The starting design is a nanobody against a kinase from an unclassified Caudoviricetes phage.

Target sequence: MNMFTTKDTTFAMMVGLPGSGKSTYAMAVLEQNPEMVYISTDALVQERADALGLTYDDVWPDYIAEATKLCNEAFAAARKAGAPILWDQTNLGVKKRRGLLSQVPKSYTTVALYFEVDEELRQQRIANRPGKTIPEHIDRSMVASYVRPSHEEGFDMLVDVVGVMNYLVPA

Starting nanobody: QVQLQESGGGLVQPGGSLRLSCAASGDPLSGWNTGWYRQSPGKQRELVATINSYGRINHVYSVKGRFTISRENAKNAWYLQMNSLKPEDTGVYYCHARRIVPPASWGQGTQVTVSS

Predicted complex (target, then binder):
Amino acid sequence: MNMFTTKDTTFAMMVGLPGSGKSTYAMAVLEQNPEMVYISTDALVQERADALGLTYDDVWPDYIAEATKLCNEAFAAARKAGAPILWDQTNLGVKKRRGLLSQVPKSYTTVALYFEVDEELRQQRIANRPGKTIPEHIDRSMVASYVRPSHEEGFDMLVDVVGVMNYLVPA
Amino acid sequence: QVQLQESGGGLVQPGGSLRLSCAASGDPLSGWNTGWYRQSPGKQRELVATINSYGRINHVYSVKGRFTISRENAKNAWYLQMNSLKPEDTGVYYCHARRIVPPASWGQGTQVTVSS
Repeated sequence: MNMFTTKDTTFAMMVGLPGSGKSTYAMAVLEQNPEMVYISTDALVQERADALGLTYDDVWPDYIAEATKLCNEAFAAARKAGAPILWDQTNLGVKKRRGLLSQVPKSYTTVALYFEVDEELRQQRIANRPGKTIPEHIDRSMVASYVRPSHEEGFDMLVDVVGVMNYLVPA
Repeated sequence: QVQLQESGGGLVQPGGSLRLSCAASGDPLSGWNTGWYRQSPGKQRELVATINSYGRINHVYSVKGRFTISRENAKNAWYLQMNSLKPEDTGVYYCHARRIVPPASWGQGTQVTVSS
């Protein structure tokens, strides 16, 4: 059974540091849930970079404002239509996540999908991303800002994505 | 907007083969993620196979080894070769195409019936 095929409309917020496996998981979710609206500025920047034969870093400075506008418009349209939503942004702290949840209609079931991986593996994945760099001080700030999601923030469900996948697929 | 039209469905005996085609009109397929889904009466639509904009292929376990998805960007089309068909494969087959943010599109569906 697909965990995102519910009788109620789902809002799923992905929470994880760069290199934690969010993008790979998002692709699998979208394949199983083709009606789900995917909201990701990173994905839009990468899509434009691919279309132009450029890198993420080449495109980001000039396109990030437009990508953000498109994501805001998609979020508004999805809420109006009652469409299921996969939110793939970098909301690492509680304050920003609470702000986002306040914009989600009460008819949605809210799910936090959090990704916690070994730091050495995460750094290896970041190093293997040509054309998409993260300055060391920015990554340290993100690490320091990360707070595991909790029910006290207002989520209906919390999912330890890495933990669940390790349980379901033996090492 | 992108409009999708399936073709190639029909009635076939168990063990037989069919080849489904999806023709897209409008935008070129480069940059689109494409796939096939199916729905049996009274059941939810389910994934059959996908081929994304980079050429990565995924098949649901029940069809792996029997079905092959392929894609021709120059013809704005993708295909599902279905071999060793079983009665359980009976259903309406839909093609689907999406980008990162709207629009996404479904075809109207083509019937596949596997019956002796």

Residues are numbered sequentially along each chain, not by an antibody scheme. All structures and binding outcomes here come from computation, and none has been measured.

The nanobody's CDR2 residues Thr50 and Asn58 hydrogen bond to target Glu31, at the end of a helix, while framework Tyr37 bonds to that residue's backbone. The following target loop, with Pro34 and Glu35, rests against binder Trp106, and binder Tyr37 and His96 also touch the proline. In CDR3, Arg98 bonds to the target backbone at Pro34 and Met36. Binder Arg99, Ile100 and Val101 reach a second target helix carrying Ala43, Leu44 and Glu47, and CDR2 Tyr54 meets target Asp50 farther along it.

## Variant 1: T50K and R98L

With T50K and R98L, predicted affinity falls far below that of the parent, the best design so far. The variant has no reliable pose, so only the old contacts can guide an explanation. Lysine could pair with target Glu31, but it may be too long for the space binder Thr50 fills. Leucine cannot make the side-chain hydrogen bonds that Arg98 offers the target backbone. Either mutation could be responsible.

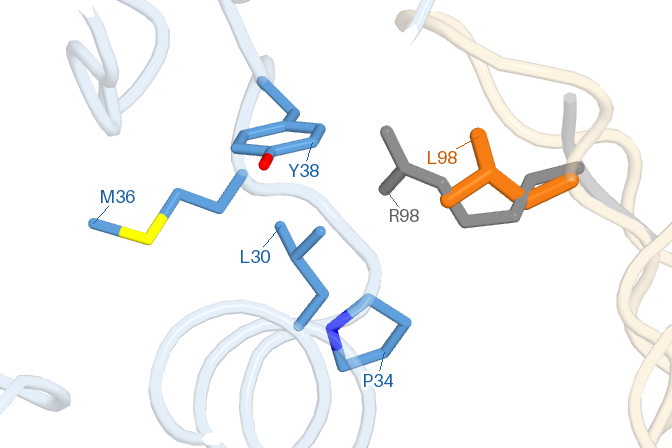
R98L is overlaid on the parent's pose near target Leu30, Pro34, Met36 and Tyr38, with the old side chain gray, the new one orange and target residues blue. These views use one predicted model apiece and draw its polar contacts as dashes; the text counts only contacts that most of the models share.

## Variant 2: R99N

R99N, in CDR3, scores far below the parent. Binder Arg99 lies against target Glu47 and forms a salt bridge with it. Asparagine is shorter and neutral, and the variant cannot be placed with confidence. The starting interface probably depends on the arginine's charge, its reach or both.

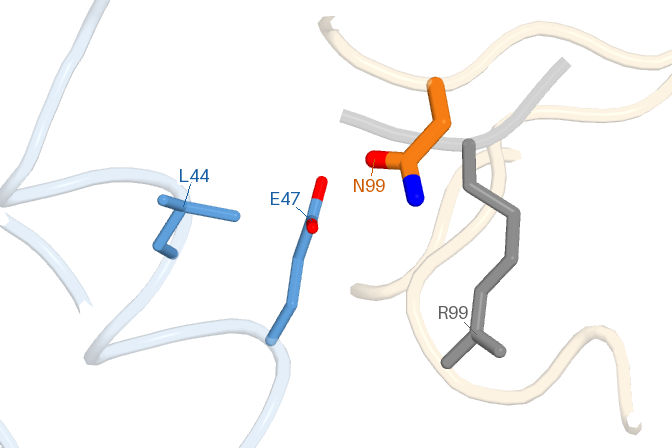
R99N is shown with target Leu44 and Glu47.

## Variant 3: N58H and I100E

Pairing N58H with I100E lowers predicted affinity sharply and leaves the pose uncertain. Binder Ile100 sits against target Tyr38, Ala43, Leu44 and Glu47, so glutamate would bring a negative charge into a largely nonpolar spot beside another acid. The bulkier histidine may also disturb the bond from binder position 58 to target Glu31. The two effects cannot be separated.

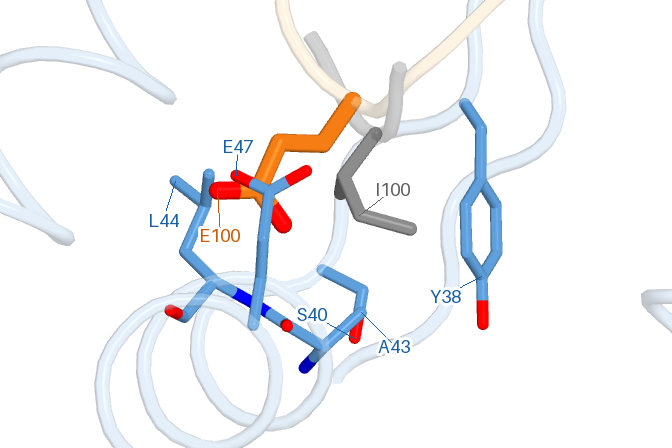
I100E is overlaid on the parent's pose among target Tyr38, Ser40, Ala43, Leu44 and Glu47.

## Variant 4: V101N

V101N leaves predicted affinity about level, and the parent is kept. Asparagine touches target Leu44 as valine does, and a salt bridge appears elsewhere, between binder Arg45 and target Glu35. In this background, position 101 seems to tolerate a polar side chain of roughly valine's size.

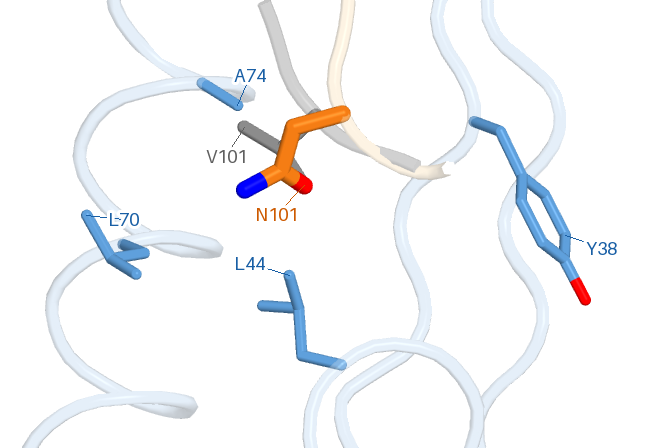
V101N is shown with target Tyr38, Leu44, Leu70 and Ala74.

## Variant 5: H96N and R98V

The CDR3 pair H96N and R98V scores far below the parent, with no dependable pose. Asparagine lacks the ring that binder His96 lays against target Pro34, and valine cannot replace Arg98's bonds to the target backbone. Both variants that swap Arg98 for a nonpolar residue fare badly, which suggests it matters, though each includes a second mutation.

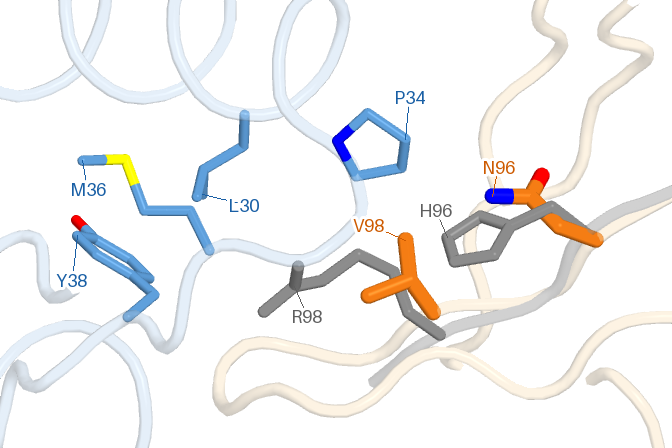
R98V and H96N are overlaid on the parent's pose beside target Leu30, Pro34, Met36 and Tyr38.

## Variant 6: T50K and Y54R

Predicted affinity drops steeply with T50K and Y54R, both in CDR2. In the parent, binder Thr50 and Tyr54 hydrogen bond to target Glu31 and Asp50, respectively. Positive charges might seem natural partners for these acids, yet the variant finds no convincing placement. Charge matching is evidently not enough, and T50K, shared with variant 1, comes under suspicion.

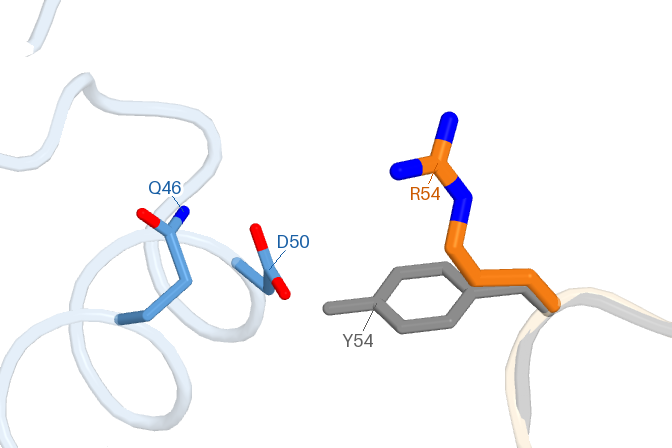
Y54R is overlaid on the parent's pose near target Gln46 and Asp50.

## Variant 7: Y54R and I100T

Y54R together with I100T raises predicted affinity greatly, and this variant becomes the parent. Binder Arg54 replaces the tyrosine's hydrogen bond to target Asp50 with a salt bridge and also leans against Gln46. Binder Thr100 keeps contact with target Ala43 and Leu44 and retains the backbone hydrogen bond to Glu47. It loses contact with Tyr38 but adds a side-chain bond to Glu47. Elsewhere, binder Leu47 now meets target Glu31, and binder Pro102 meets target Val37.

Threonine is branched like isoleucine but carries a hydroxyl, which plausibly suits the border between a nonpolar patch and an acid. Neither mutation can be credited alone. Since Y54R is acceptable here, T50K looks the likelier problem in variant 6.

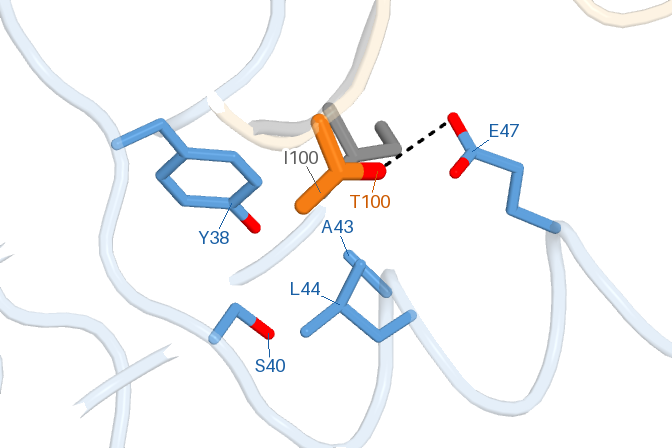
I100T is shown with target Tyr38, Ser40, Ala43, Leu44 and Glu47.

## Variant 8: N58D

N58D scores far below the new parent. Binder Asn58 hydrogen bonds to target Glu31, whereas aspartate places a negative charge beside that carboxylate. The contact between binder Leu47 and target Glu31 also disappears. Because the two side chains are nearly the same shape, repulsion and the loss of a hydrogen bond donor are the likely causes.

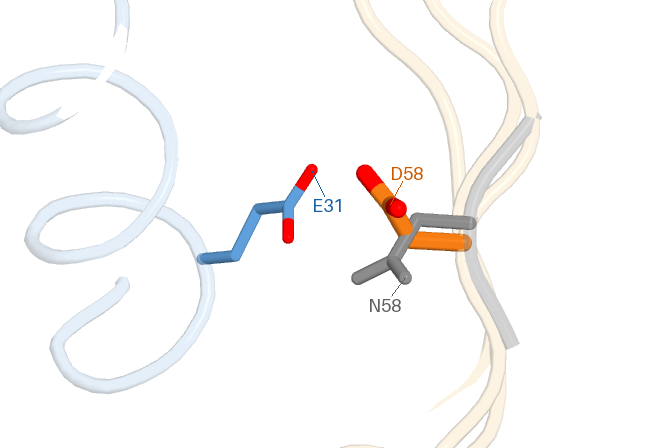
N58D is shown beside target Glu31.

## Variant 9: G31K and R54T

Combining G31K in CDR1 with R54T brings a large fall in predicted affinity. Binder Gly31 only grazes target Glu47, while the lysine reaches the backbone of target Asp50 and hydrogen bonds to it. Binder Thr54 gives up the arginine's contacts with Gln46 and Asp50 and makes no lasting ones of its own. The lost salt bridge may contribute, but so may placing a long side chain where a flexible glycine sat.

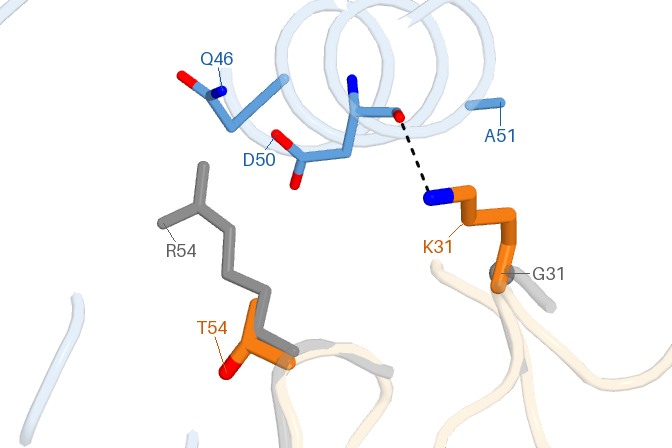
G31K and R54T are shown with target Gln46, Asp50 and Ala51.

## Variant 10: P102E

P102E scores above the parent and is carried forward. The glutamate itself only brushes target Val37, which the proline rests against, and the gains lie elsewhere. Binder Val101 forms a backbone-to-backbone hydrogen bond with Tyr38 in the target's strand, and binder His96 bonds to the backbone of target Pro34. Binder Arg98 trades its bonds to the target backbone for contact with Leu30, and binder Leu47 leaves target Glu31.

Proline restricts the backbone, so removing it may let CDR3 settle against the strand. Nothing here shows that the negative charge is useful.

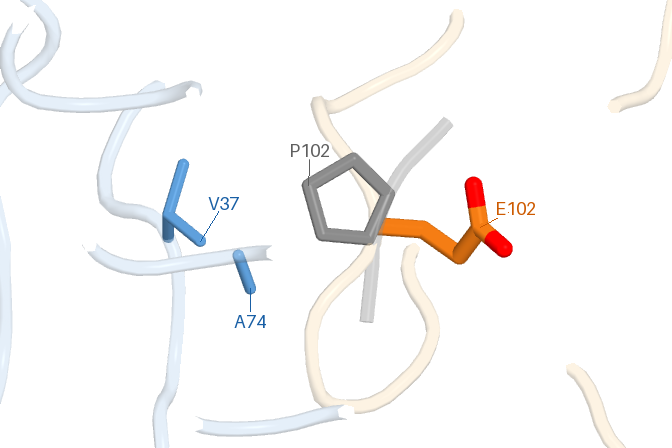
P102E is shown with target Val37 and Ala74.

## Variant 11: R54S

With R54S, predicted affinity is essentially unchanged, so the parent stays. The salt bridge from binder Arg54 to target Asp50 is lost, and serine makes no persistent contact. That bridge appears to contribute little in this parent, perhaps because water competes well for charges at the edge of an interface.

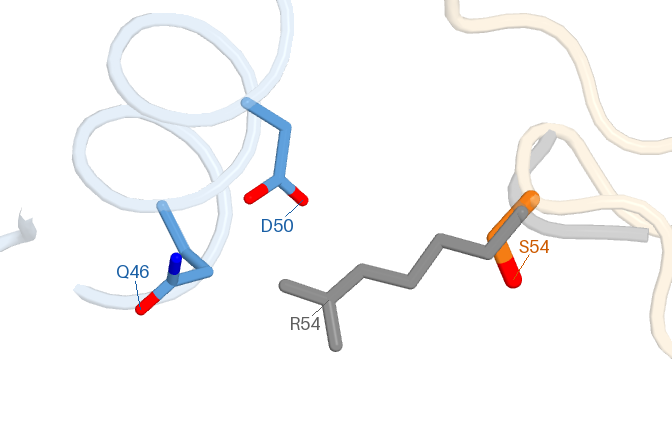
R54S is shown with target Gln46 and Asp50.

## Variant 12: P103F

Predicted affinity rises with P103F, which becomes the parent. Binder Pro103 makes only glancing contact with target Val37. Phenylalanine lies against that valine and extends over target Ala77, Ala78 and Ala81 on a helix and Ala83 in the following loop. These small side chains offer a shallow nonpolar surface, and covering it with an aromatic ring probably explains the gain.

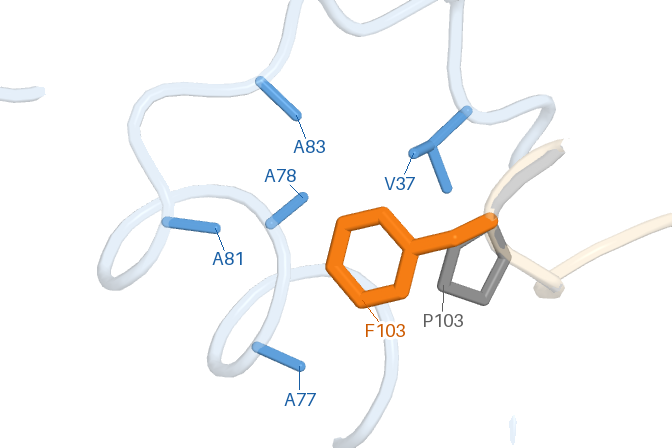
P103F is shown with target Val37, Ala77, Ala78, Ala81 and Ala83.

## Variant 13: V101A

V101A scores far below the parent and yields no trustworthy pose. By now, binder Val101 nestles against target Leu44, Cys71 and Ala74 while its backbone bonds to Tyr38. Alanine could make the same backbone bond but would leave much of that space empty. The earlier tolerance of asparagine suggests that size matters more than strict hydrophobicity, although that result comes from a different parent.

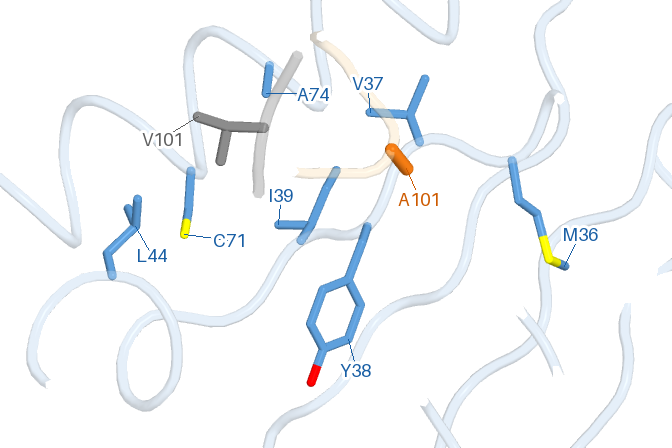
V101A is overlaid on the parent's pose among target Met36, Val37, Tyr38, Ile39, Leu44, Cys71 and Ala74.

## Variant 14: N33L and V101A

N33L with V101A also sends predicted affinity far below the parent's, again without a reliable placement. Binder Asn33, in CDR1, has no consistent target contact to lose. Shrinking Val101 is enough by itself to produce such a fall, so the result shows only that Leu33 does not rescue it.

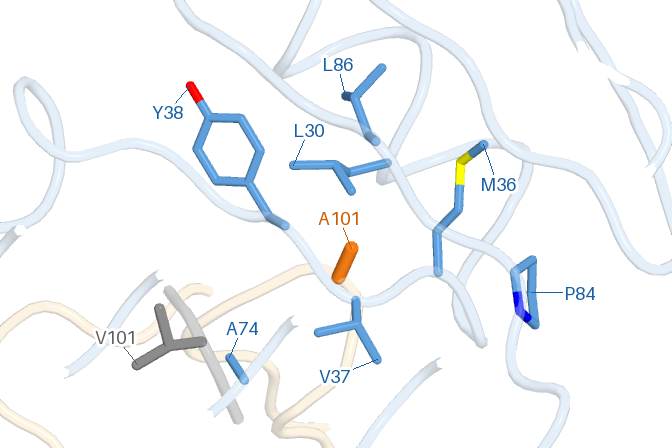
V101A is overlaid on the parent's pose with target Leu30, Met36, Val37, Tyr38, Ala74, Pro84 and Leu86.

## Variant 15: N58H and F103L

N58H and F103L together cause a steep decline in predicted affinity, and the pose is unresolved. Leucine is nonpolar but may cover the target's alanine-rich patch less well than the ring of binder Phe103. Histidine may fail to reproduce the bond from binder Asn58 to target Glu31. N58H also appears in variant 3, but never alone, so the cause remains open.

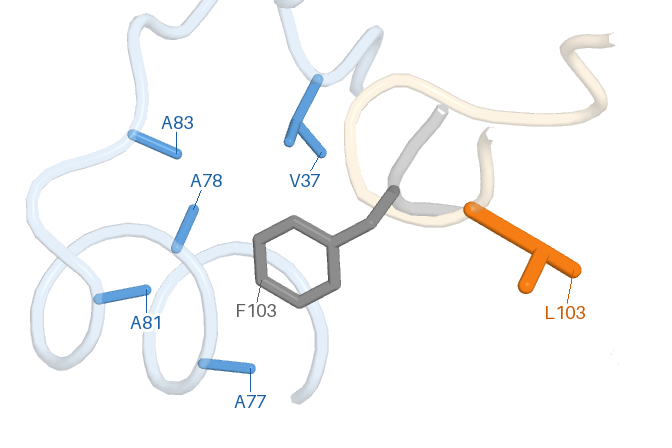
F103L is overlaid on the parent's pose beside target Val37, Ala77, Ala78, Ala81 and Ala83.

## Variant 16: R54A

R54A scores about the same as the parent, which is retained. Like serine, alanine drops the salt bridge to target Asp50 and has no stable contact. This hints that I100T drives the gain in variant 7 and that G31K contributes to the loss in variant 9. Both readings are tentative, since those variants have earlier parents and threonine at binder position 54 is never tested alone.

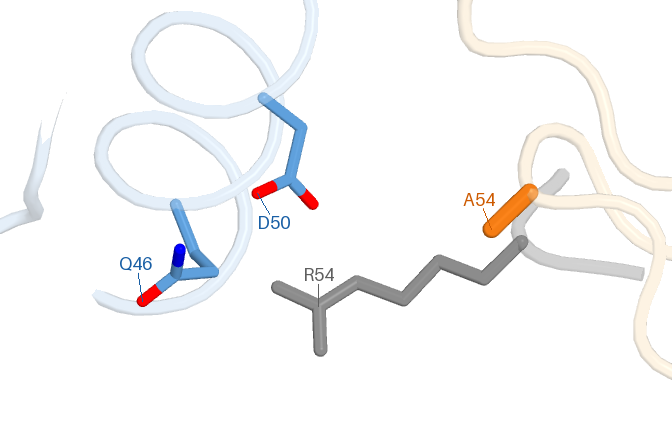
R54A is shown with target Gln46 and Asp50.

## The final design

The best design is variant 12, carrying Y54R, I100T, P102E and P103F. Its predicted affinity is far above that of the start, and its interface is modelled with confidence.

Final sequence: QVQLQESGGGLVQPGGSLRLSCAASGDPLSGWNTGWYRQSPGKQRELVATINSRGRINHVYSVKGRFTISRENAKNAWYLQMNSLKPEDTGVYYCHARRTVEFASWGQGTQVTVSS

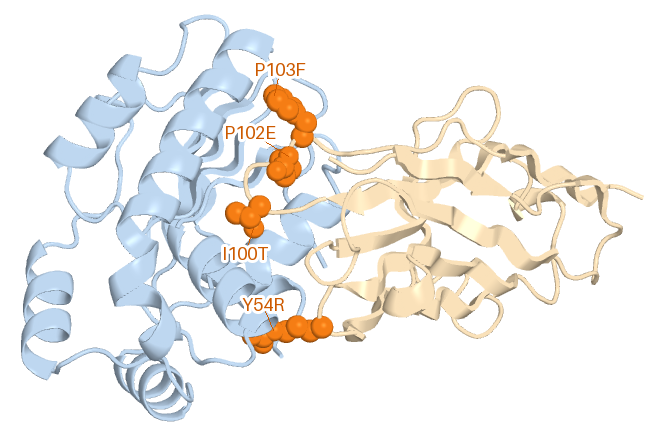
The final complex shows the target in pale blue and the binder in pale orange, with side chains that differ from the start as orange spheres.

## What this target wants

The predictions favor a CDR3 that lies against the target strand at Val37 and Tyr38 and fills the nonpolar surface around it. That means threonine at binder position 100, touching target Tyr38, Ala43 and Leu44 and bonding to Glu47. It also means a valine-sized side chain at 101, a residue at 102 that frees the backbone, as glutamate appears to, and an aromatic ring at 103 over the alanine-rich patch.

Around target Glu31, the predictions favor the compact, neutral hydrogen bonders Thr50 and Asn58. Binder Tyr37, His96 and Trp106 hold the target's Pro34 loop, and Arg98 contacts target Leu30. Binder Arg99 is worth keeping because its replacement is costly in the starting design, although it is not among the final contacts. Position 54 appears permissive, accepting arginine, serine or alanine in the later parents.

The clearest things to avoid are an acid at binder position 58 and alanine at 101. Lysine at 31 or 50, histidine at 58, asparagine at 96, nonpolar residues at 98, glutamate at 100 and leucine at 103 are also suspect, though each appears only alongside another mutation.